# Fitting a nanobody to a helical patch on Acinetobacter LprI

The surface in question is a mostly helical patch on an Acinetobacter protein containing a lysozyme inhibitor LprI N-terminal domain. Two stretches of the chain contribute to it, mixing methionine, isoleucine and alanine with glutamine, serine and a few charged residues.

Target sequence: MKLKRSVFLFCSVMMSLAHAEVLTQTDYDQQIQHHMQIIQQTKAVLDEPNSKADANQQSQAFCDRLNAYEQIAKLSKDNANLEMASIMLMASQSFLDKQKARLGGSGMTAEVFCAGKIKQ

Starting nanobody (VHH, 117 residues): EVQLVESGGGLVQPGRSLTLSCAASGSIDELHVMGWYRQAPGKQRELVAAIWLEFPIYADSVKGRFTISRDNAKNSIYLQMNSLRPEDTALYYCARSKSMSTGDKYWGQGTQVTVSS

A model of the two together, with the target as the first chain:
């Protein structure tokens, strides 16, 4: 009886400590693909010269793009030994640094600009 | 399906330079990961350089000597190889990710680089 109780407590502690997303190569590749597809979807709104998106749609697409790069950076940092993780981290972090500089020039942060547009 | 054709390999003396080219039959998107790999006799294929978006990475053994570049309008990537050493001798392969993922790749047939006196 005491052994089963100790196993439950140990498992609970392990789950609390396992917030980093350590993945297999296959799972990492799939999660990266998901976020890259989000970035691709934002191109019609943000990058096309004839986009008909309004200001709210543009702000949402920008924040979706920003969050997707943040997720790629986090996944890649947490899985630094996987194939391609270093290039994904370096490129996504460079993108994020450029956006921070653009927003900071106006006295804005991504957290403030995207408040209420990103749930995770 | 995408076909990748490498060119520019050859026999060169140590300390000399070569430029490898890789032409793709389909359009290249900046979200595709493109790269150069090499395989020496008796060794496993290893990453030499890769590029995603505008950002390159390099194997430690080639940093400062090799430069990867991409020209999306020509559907091509390049590898500028300076200060070549005998340990750079290998079959060099171009690769592109099959989707917007880092996993499965299309591969070229390879171009031989031989560095010897």

All structures and outcomes here come from computation, with nothing measured. Numbering runs sequentially along each chain and follows no antibody scheme. Each mutant is built on the best design so far, and its substitutions lie in the nanobody's binding loops, CDR1, CDR2 and CDR3.

## W52K, I57M, T102N and G103N

Relative to the starting design, W52K, I57M, T102N and G103N make the nanobody a poorer predicted binder. The first two sit in CDR2 and the others in CDR3. Neither design docks reliably, so contacts cannot explain the loss, and the substitutions are dropped.

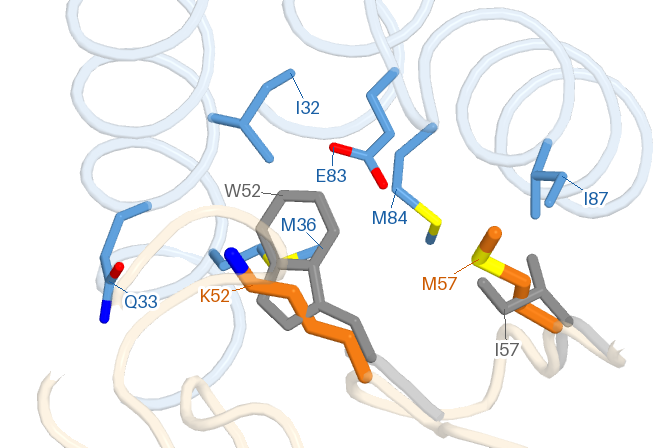
W52K and I57M near target Met36, Met84 and Ile87, with old side chains gray, new ones orange and target residues blue. Here and below, any dashes link polar atoms that lie close in one sampled model; the text follows the consensus of the predictions, so the two can differ.

## W52L, I57Y, S99Y and S101T

The W52L, I57Y, S99Y and S101T mutant is expected to bind about as well as the starting design. Aromatic bulk is redistributed across CDR2 and CDR3, but the binding geometry remains uncertain. Individual effects could be small or could cancel. The starting design stays.

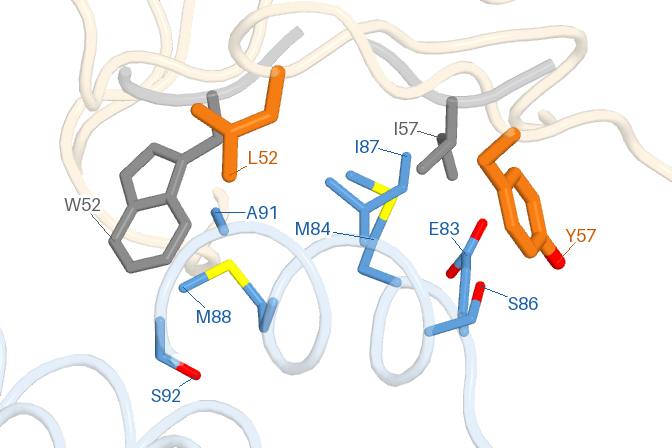
W52L and I57Y near target Met84, Ile87, Met88 and Ala91.

## T102A

In the model, T102A renders the nanobody neither appreciably more nor less sticky. This CDR3 position loses a hydroxyl and a methyl group, with no dependable pose before or after. The alanine is not kept.

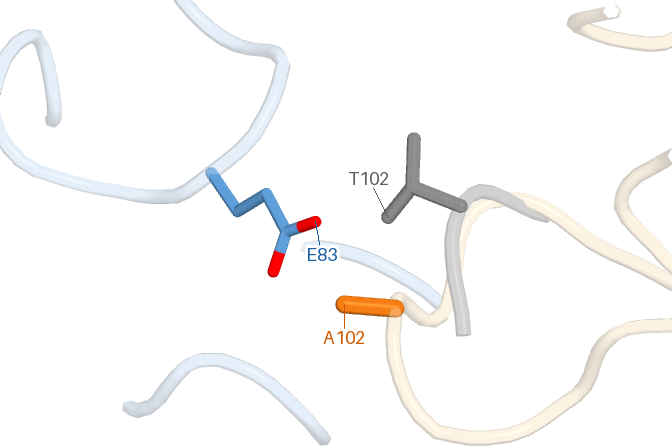
T102A beside target Glu83.

## E30R, L53M, I57P and S99V

Put simply, E30R, L53M, I57P and S99V are predicted to make the nanobody stick less tightly. All three loops change, with a charge reversed in CDR1 and a backbone-restricting proline in CDR2. Without a trustworthy pose no culprit can be named, and the set is discarded.

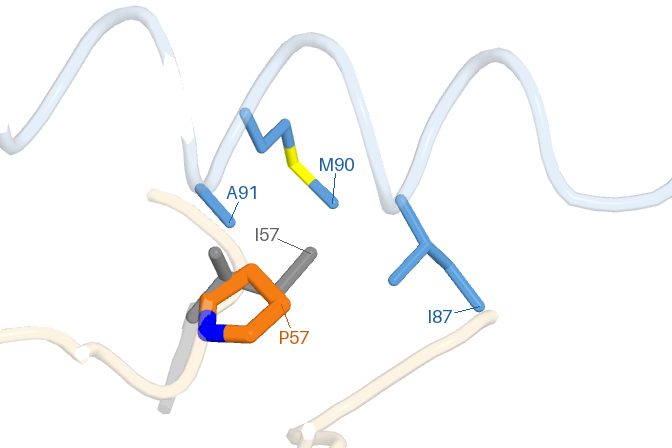
I57P near target Ile87, Met90 and Ala91.

## D29P, L31Y, F55L and P56R

Think of D29P, L31Y, F55L and P56R as a predicted downgrade to binding. CDR1 gains a proline and an aromatic ring while CDR2 loses one of each. That could reshape both loops, but the docking is too uncertain to tell. None is retained.

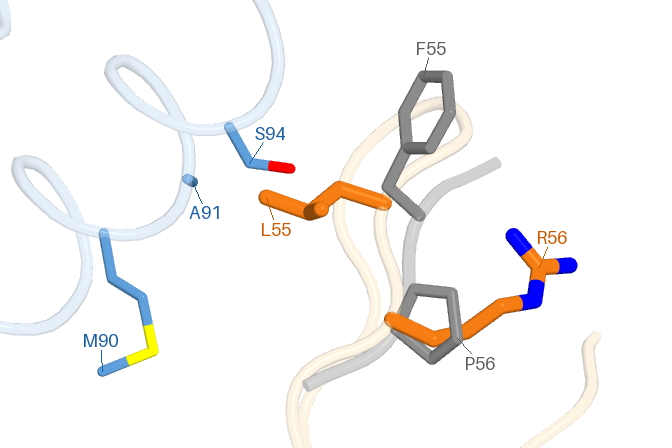
F55L and P56R near target Met90, Ala91 and Ser94.

## D29E, E30M, L31D and V33P

The D29E, E30M, L31D and V33P mutant is also built from the starting design, and it is computed to be the weaker binder. It rearranges CDR1's charges and inserts a proline. No reliable contacts account for the result, and the original loop stays.

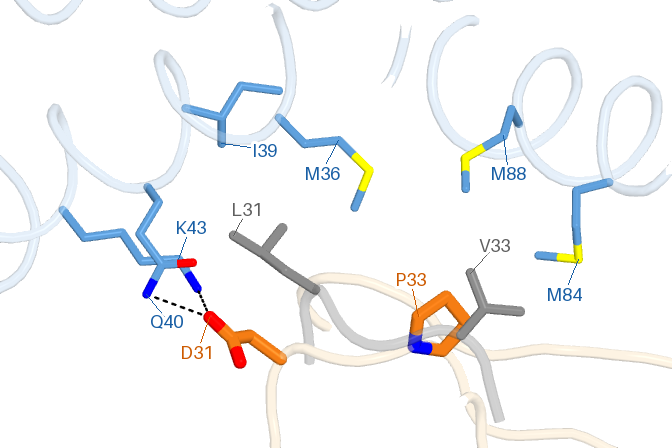
L31D and V33P near target Met36, Gln40, Lys43 and Met84.

## W52D

Relative to the starting design, W52D gives a poorer predicted binder and is dropped. A large aromatic in CDR2 becomes a small acid. Losing nonpolar surface is a plausible cause, though neither pose is secure enough to confirm it.

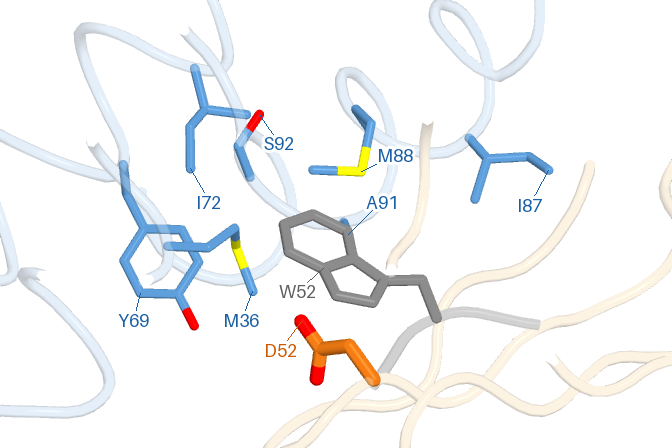
W52D near target Met36, Ile87, Met88 and Ala91.

## D29Y

The D29Y mutant is expected to bind less avidly than the starting design. An acid in CDR1 gives way to a bulky ring, but its partners cannot be placed with confidence. The nanobody keeps its Asp29.

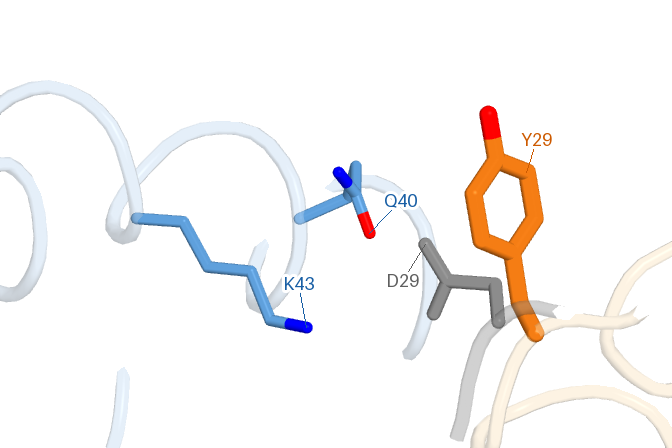
D29Y near target Gln40 and Lys43.

## L31Q, I51M and W52L

As modelled, L31Q, I51M and W52L render the nanobody less sticky. CDR1 becomes more polar and CDR2 loses its tryptophan. The complex is still ill-defined and the effects cannot be separated, so all three are left behind.

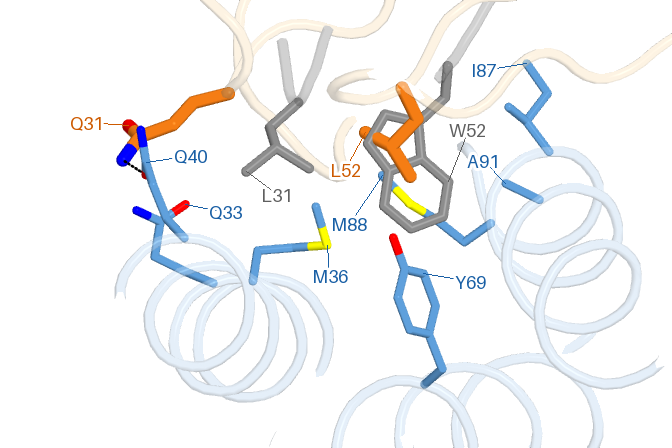
W52L and L31Q near target Met36, Gln40, Ile87 and Met88.

## M100Q

Put simply, M100Q is predicted to loosen binding. Glutamine is about as long as methionine but polar, which hints that this CDR3 position prefers a hydrophobic side chain. No settled pose backs that inference, and the starting design stays.

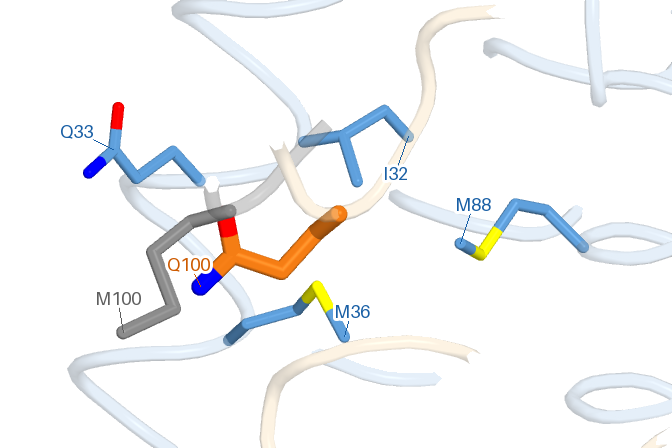
M100Q near target Ile32, Gln33, Met36 and Met88.

## S101G

Think of S101G as a predicted upgrade to binding. The nanobody now adopts a credible pose, yet Gly101 in CDR3 only grazes target Ile32, Met36 and Met88. The benefit is probably indirect, since glycine removes a side chain and permits backbone angles that serine disfavors. This mutant becomes the best design so far.

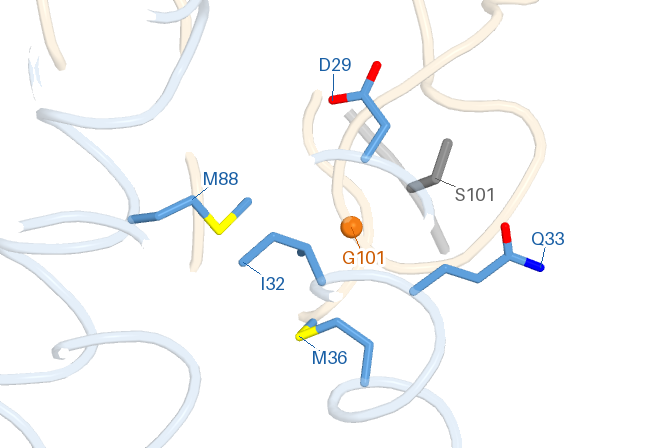
S101G near target Ile32, Met36 and Met88.

## G103R

The G103R mutant is built on the S101G design, and it is computed to be much the weaker binder. Gly103 in CDR3 lightly brushes target Asp29, so arginine might seem to offer a salt bridge. Instead the defined pose is lost, suggesting that the loop needs glycine's small size or flexibility. Gly103 stays.

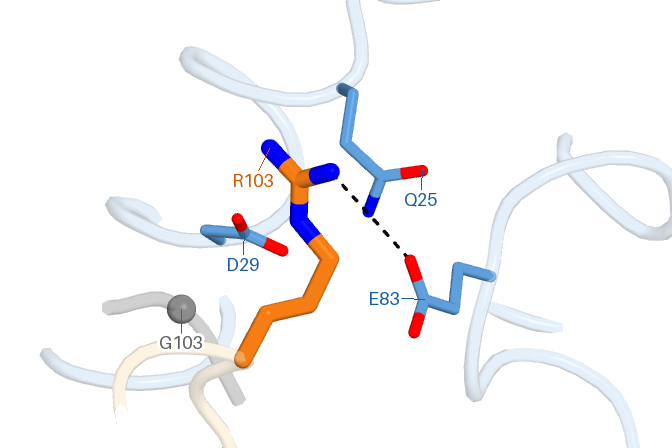
G103R near target Gln25, Asp29 and Glu83.

## G103K

Relative to the best design so far, G103K makes a far poorer predicted binder and is rejected. The light touch on target Asp29 again gives way to uncertain docking. Both long cations fare badly here, although that does not distinguish charge from bulk or backbone strain.

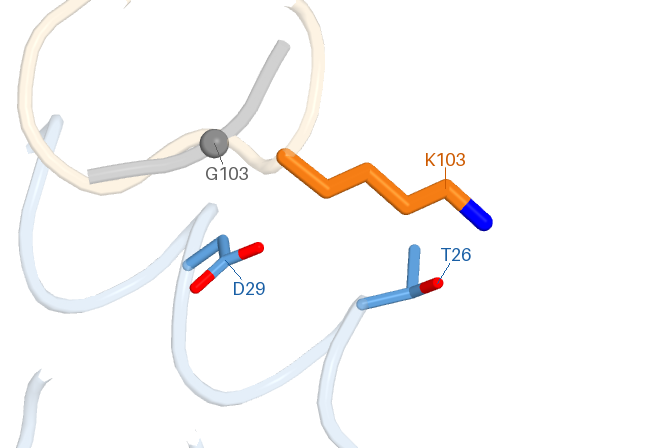
G103K near target Thr26 and Asp29.

## W52Y, P56T and M100L

The W52Y, P56T and M100L mutant is expected to bind far more avidly than the best design so far. In CDR2, Tyr52 keeps tryptophan's packing against target Met36, Ile87, Met88 and Ala91 while giving up Ile72 and Ser92. Thr56 skims target Ile87 as well as the Met90 that proline brushed. In CDR3, Leu100 rests on target Met36 and Gln40, as methionine did.

Elsewhere, nanobody Val33, Tyr37 and Phe55 gain contact with target Met84, Glu83 and Ile87, respectively. Nanobody Asp29 loses a salt bridge to target Lys43, and nanobody Leu31 leaves target Ile39 and Gln40. The interface seems to reseat as a whole, and no single substitution can claim the gain. All three carry forward.

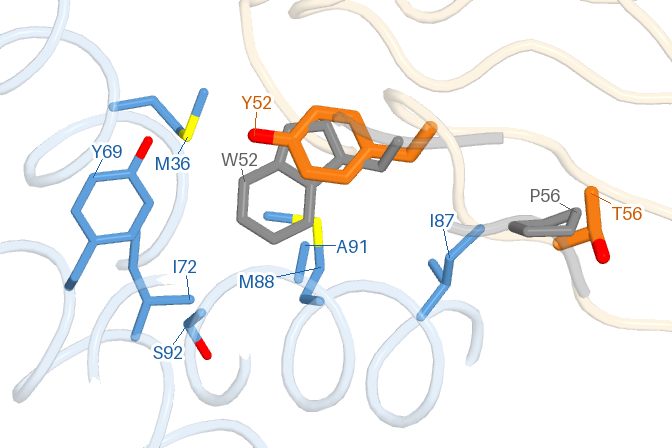
W52Y and P56T near target Met36, Ile87, Met88 and Ala91.

## I57E

In the prediction, I57E renders the nanobody much less sticky. Ile57 in CDR2 lies against target Ile87. Glutamate keeps that contact, hydrogen-bonds to the same residue's backbone and reaches target Ser86, while nanobody Leu47 meets target Glu83. These added contacts do not explain the loss, though the carboxylate may be held where shedding water is costly. Ile57 stays.

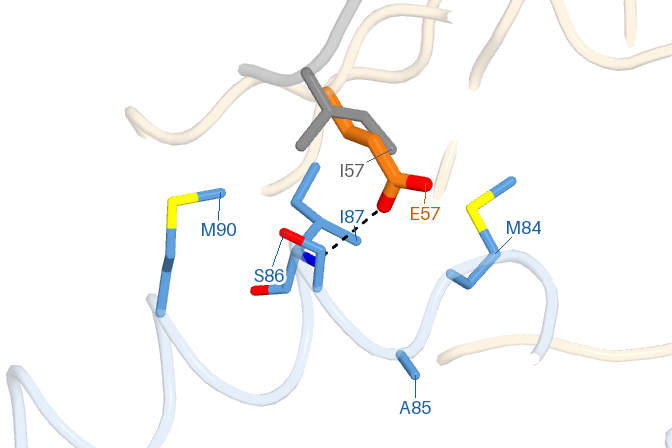
I57E near target Ser86, Ile87 and Met90.

## S99L

Put simply, S99L is predicted to leave the nanobody sticking about as before. Ser99 in CDR3 both touches and hydrogen-bonds to target Gln33, whereas leucine keeps only the packing. The bond is apparently dispensable, or offset by the larger side chain. The mutant is not adopted.

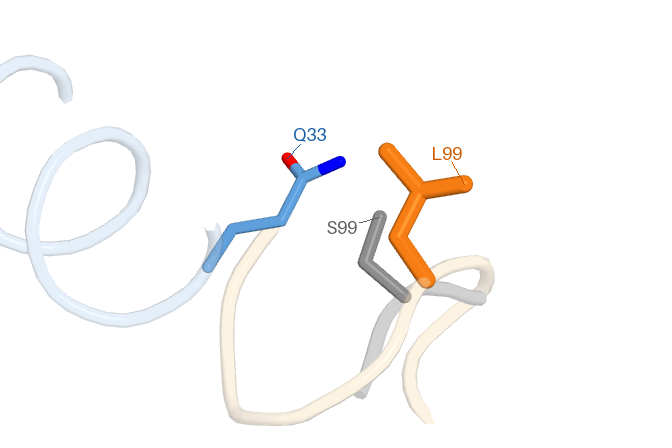
S99L beside target Gln33.

## L31F, V33I, I57D and S99L

Think of L31F, V33I, I57D and S99L as a modelled upgrade to binding. In CDR1, Phe31 extends leucine's contact with target Met36 to Gln40 and Lys43, and Ile33 adds target Met88 to valine's Met84. Asp57 retains target Ile87, adds Met90 and hydrogen-bonds to Ser86. Position 99 trades target Gln33 for Met36 and Met88, whose flexible nonpolar side chains suit leucine.

Nanobody Glu30 and Glu54 gain salt bridges to target Lys43 and Lys98, respectively. Nanobody Thr102 loses its hydrogen bond to target Asp29 and its packing against Met84 and Met88.

Leu99 finds different partners than it did alone, a reminder that context matters. An acid at 57 is also tolerated here, perhaps because aspartate is shorter than glutamate or because the other substitutions compensate. All four carry forward as a group.

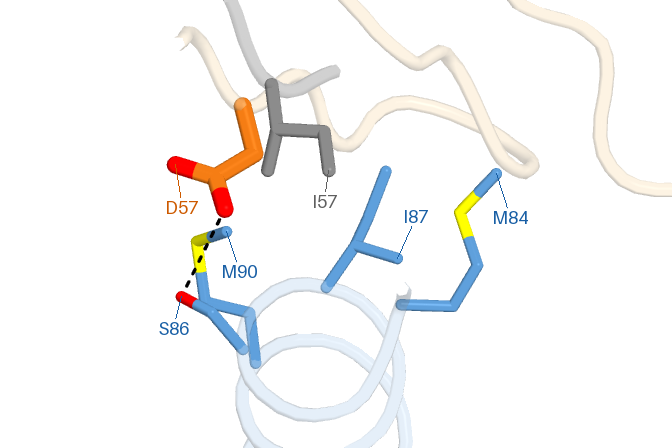
I57D near target Ser86, Ile87 and Met90.

## T102G

The T102G mutant is built on that design, and it is computed to be the stronger binder. Thr102 only skims target Gln33, and glycine makes similarly faint contact with target Asp29 and Gln33. Nearby, however, nanobody Leu100 gains a backbone hydrogen bond to target Gln33. A more pliable CDR3 plausibly allows that bond to form, and Gly102 is kept.

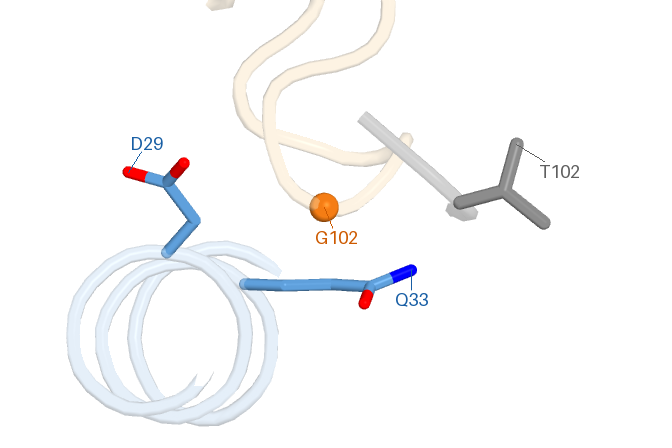
T102G near target Asp29 and Gln33.

## Y52L

Relative to the best design so far, Y52L makes a far poorer predicted binder. Leucine still meets target Ile87 and Met88 but no longer reaches Ala91. Nanobody Ile33 and Leu99 both lose target Met88, and the backbone bond from nanobody Leu100 to target Gln33 disappears. The ring seems to support the seating of the other loops in a way that leucine cannot. Tyr52 stays.

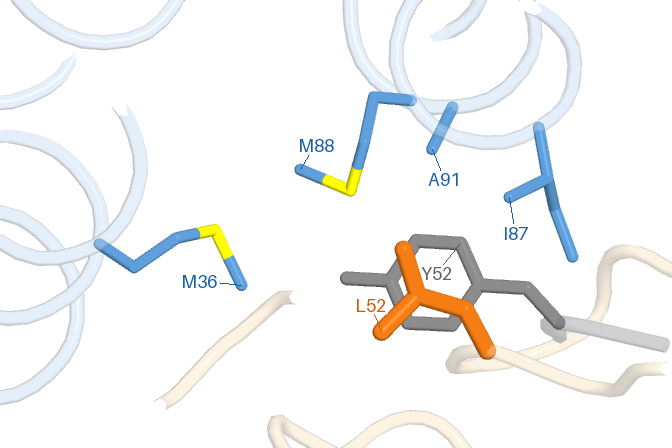
Y52L near target Met36, Ile87, Met88 and Ala91.

## The resulting design and what the target wants

The best design overall carries L31F, V33I, W52Y, P56T, I57D, S99L, M100L, S101G and T102G. It has a confidently modelled interface and is predicted to bind far better than the start.

Final sequence: EVQLVESGGGLVQPGRSLTLSCAASGSIDEFHIMGWYRQAPGKQRELVAAIYLEFTDYADSVKGRFTISRDNAKNSIYLQMNSLRPEDTALYYCARSKLLGGGDKYWGQGTQVTVSS

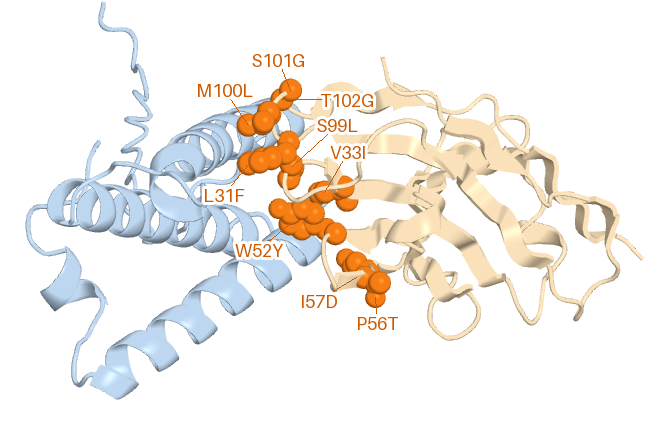
The whole final complex, with the target pale blue, the nanobody pale orange and side chains that differ from the start as orange spheres.

The predictions favor hydrophobic cover for the target's methionine-rich patch. Nanobody Phe31, Leu99 and Leu100 share target Met36, while nanobody Ile33, Leu47 and Ala50 gather around target Met84. Position 52 appears to need an aromatic, here tyrosine, against target Ile87, Met88 and Ala91. Beside it, nanobody Phe55 covers target Ile87, Met90, Ala91 and Ser94.

Around that core, the favored design matches polar partners. Nanobody Glu30 and Glu54 pair with target Lys43 and Lys98. Its framework Tyr37, its Asp57 and the backbone bond at Leu100 engage target Glu83, Ser86 and Gln33, respectively.

In CDR3, the predictions favor glycine at 101, 102 and 103, probably for loop shape, since these residues hardly touch the target. They disfavor arginine or lysine at 103, glutamate at 57, glutamine at 100, and leucine or aspartate in place of the ring at 52.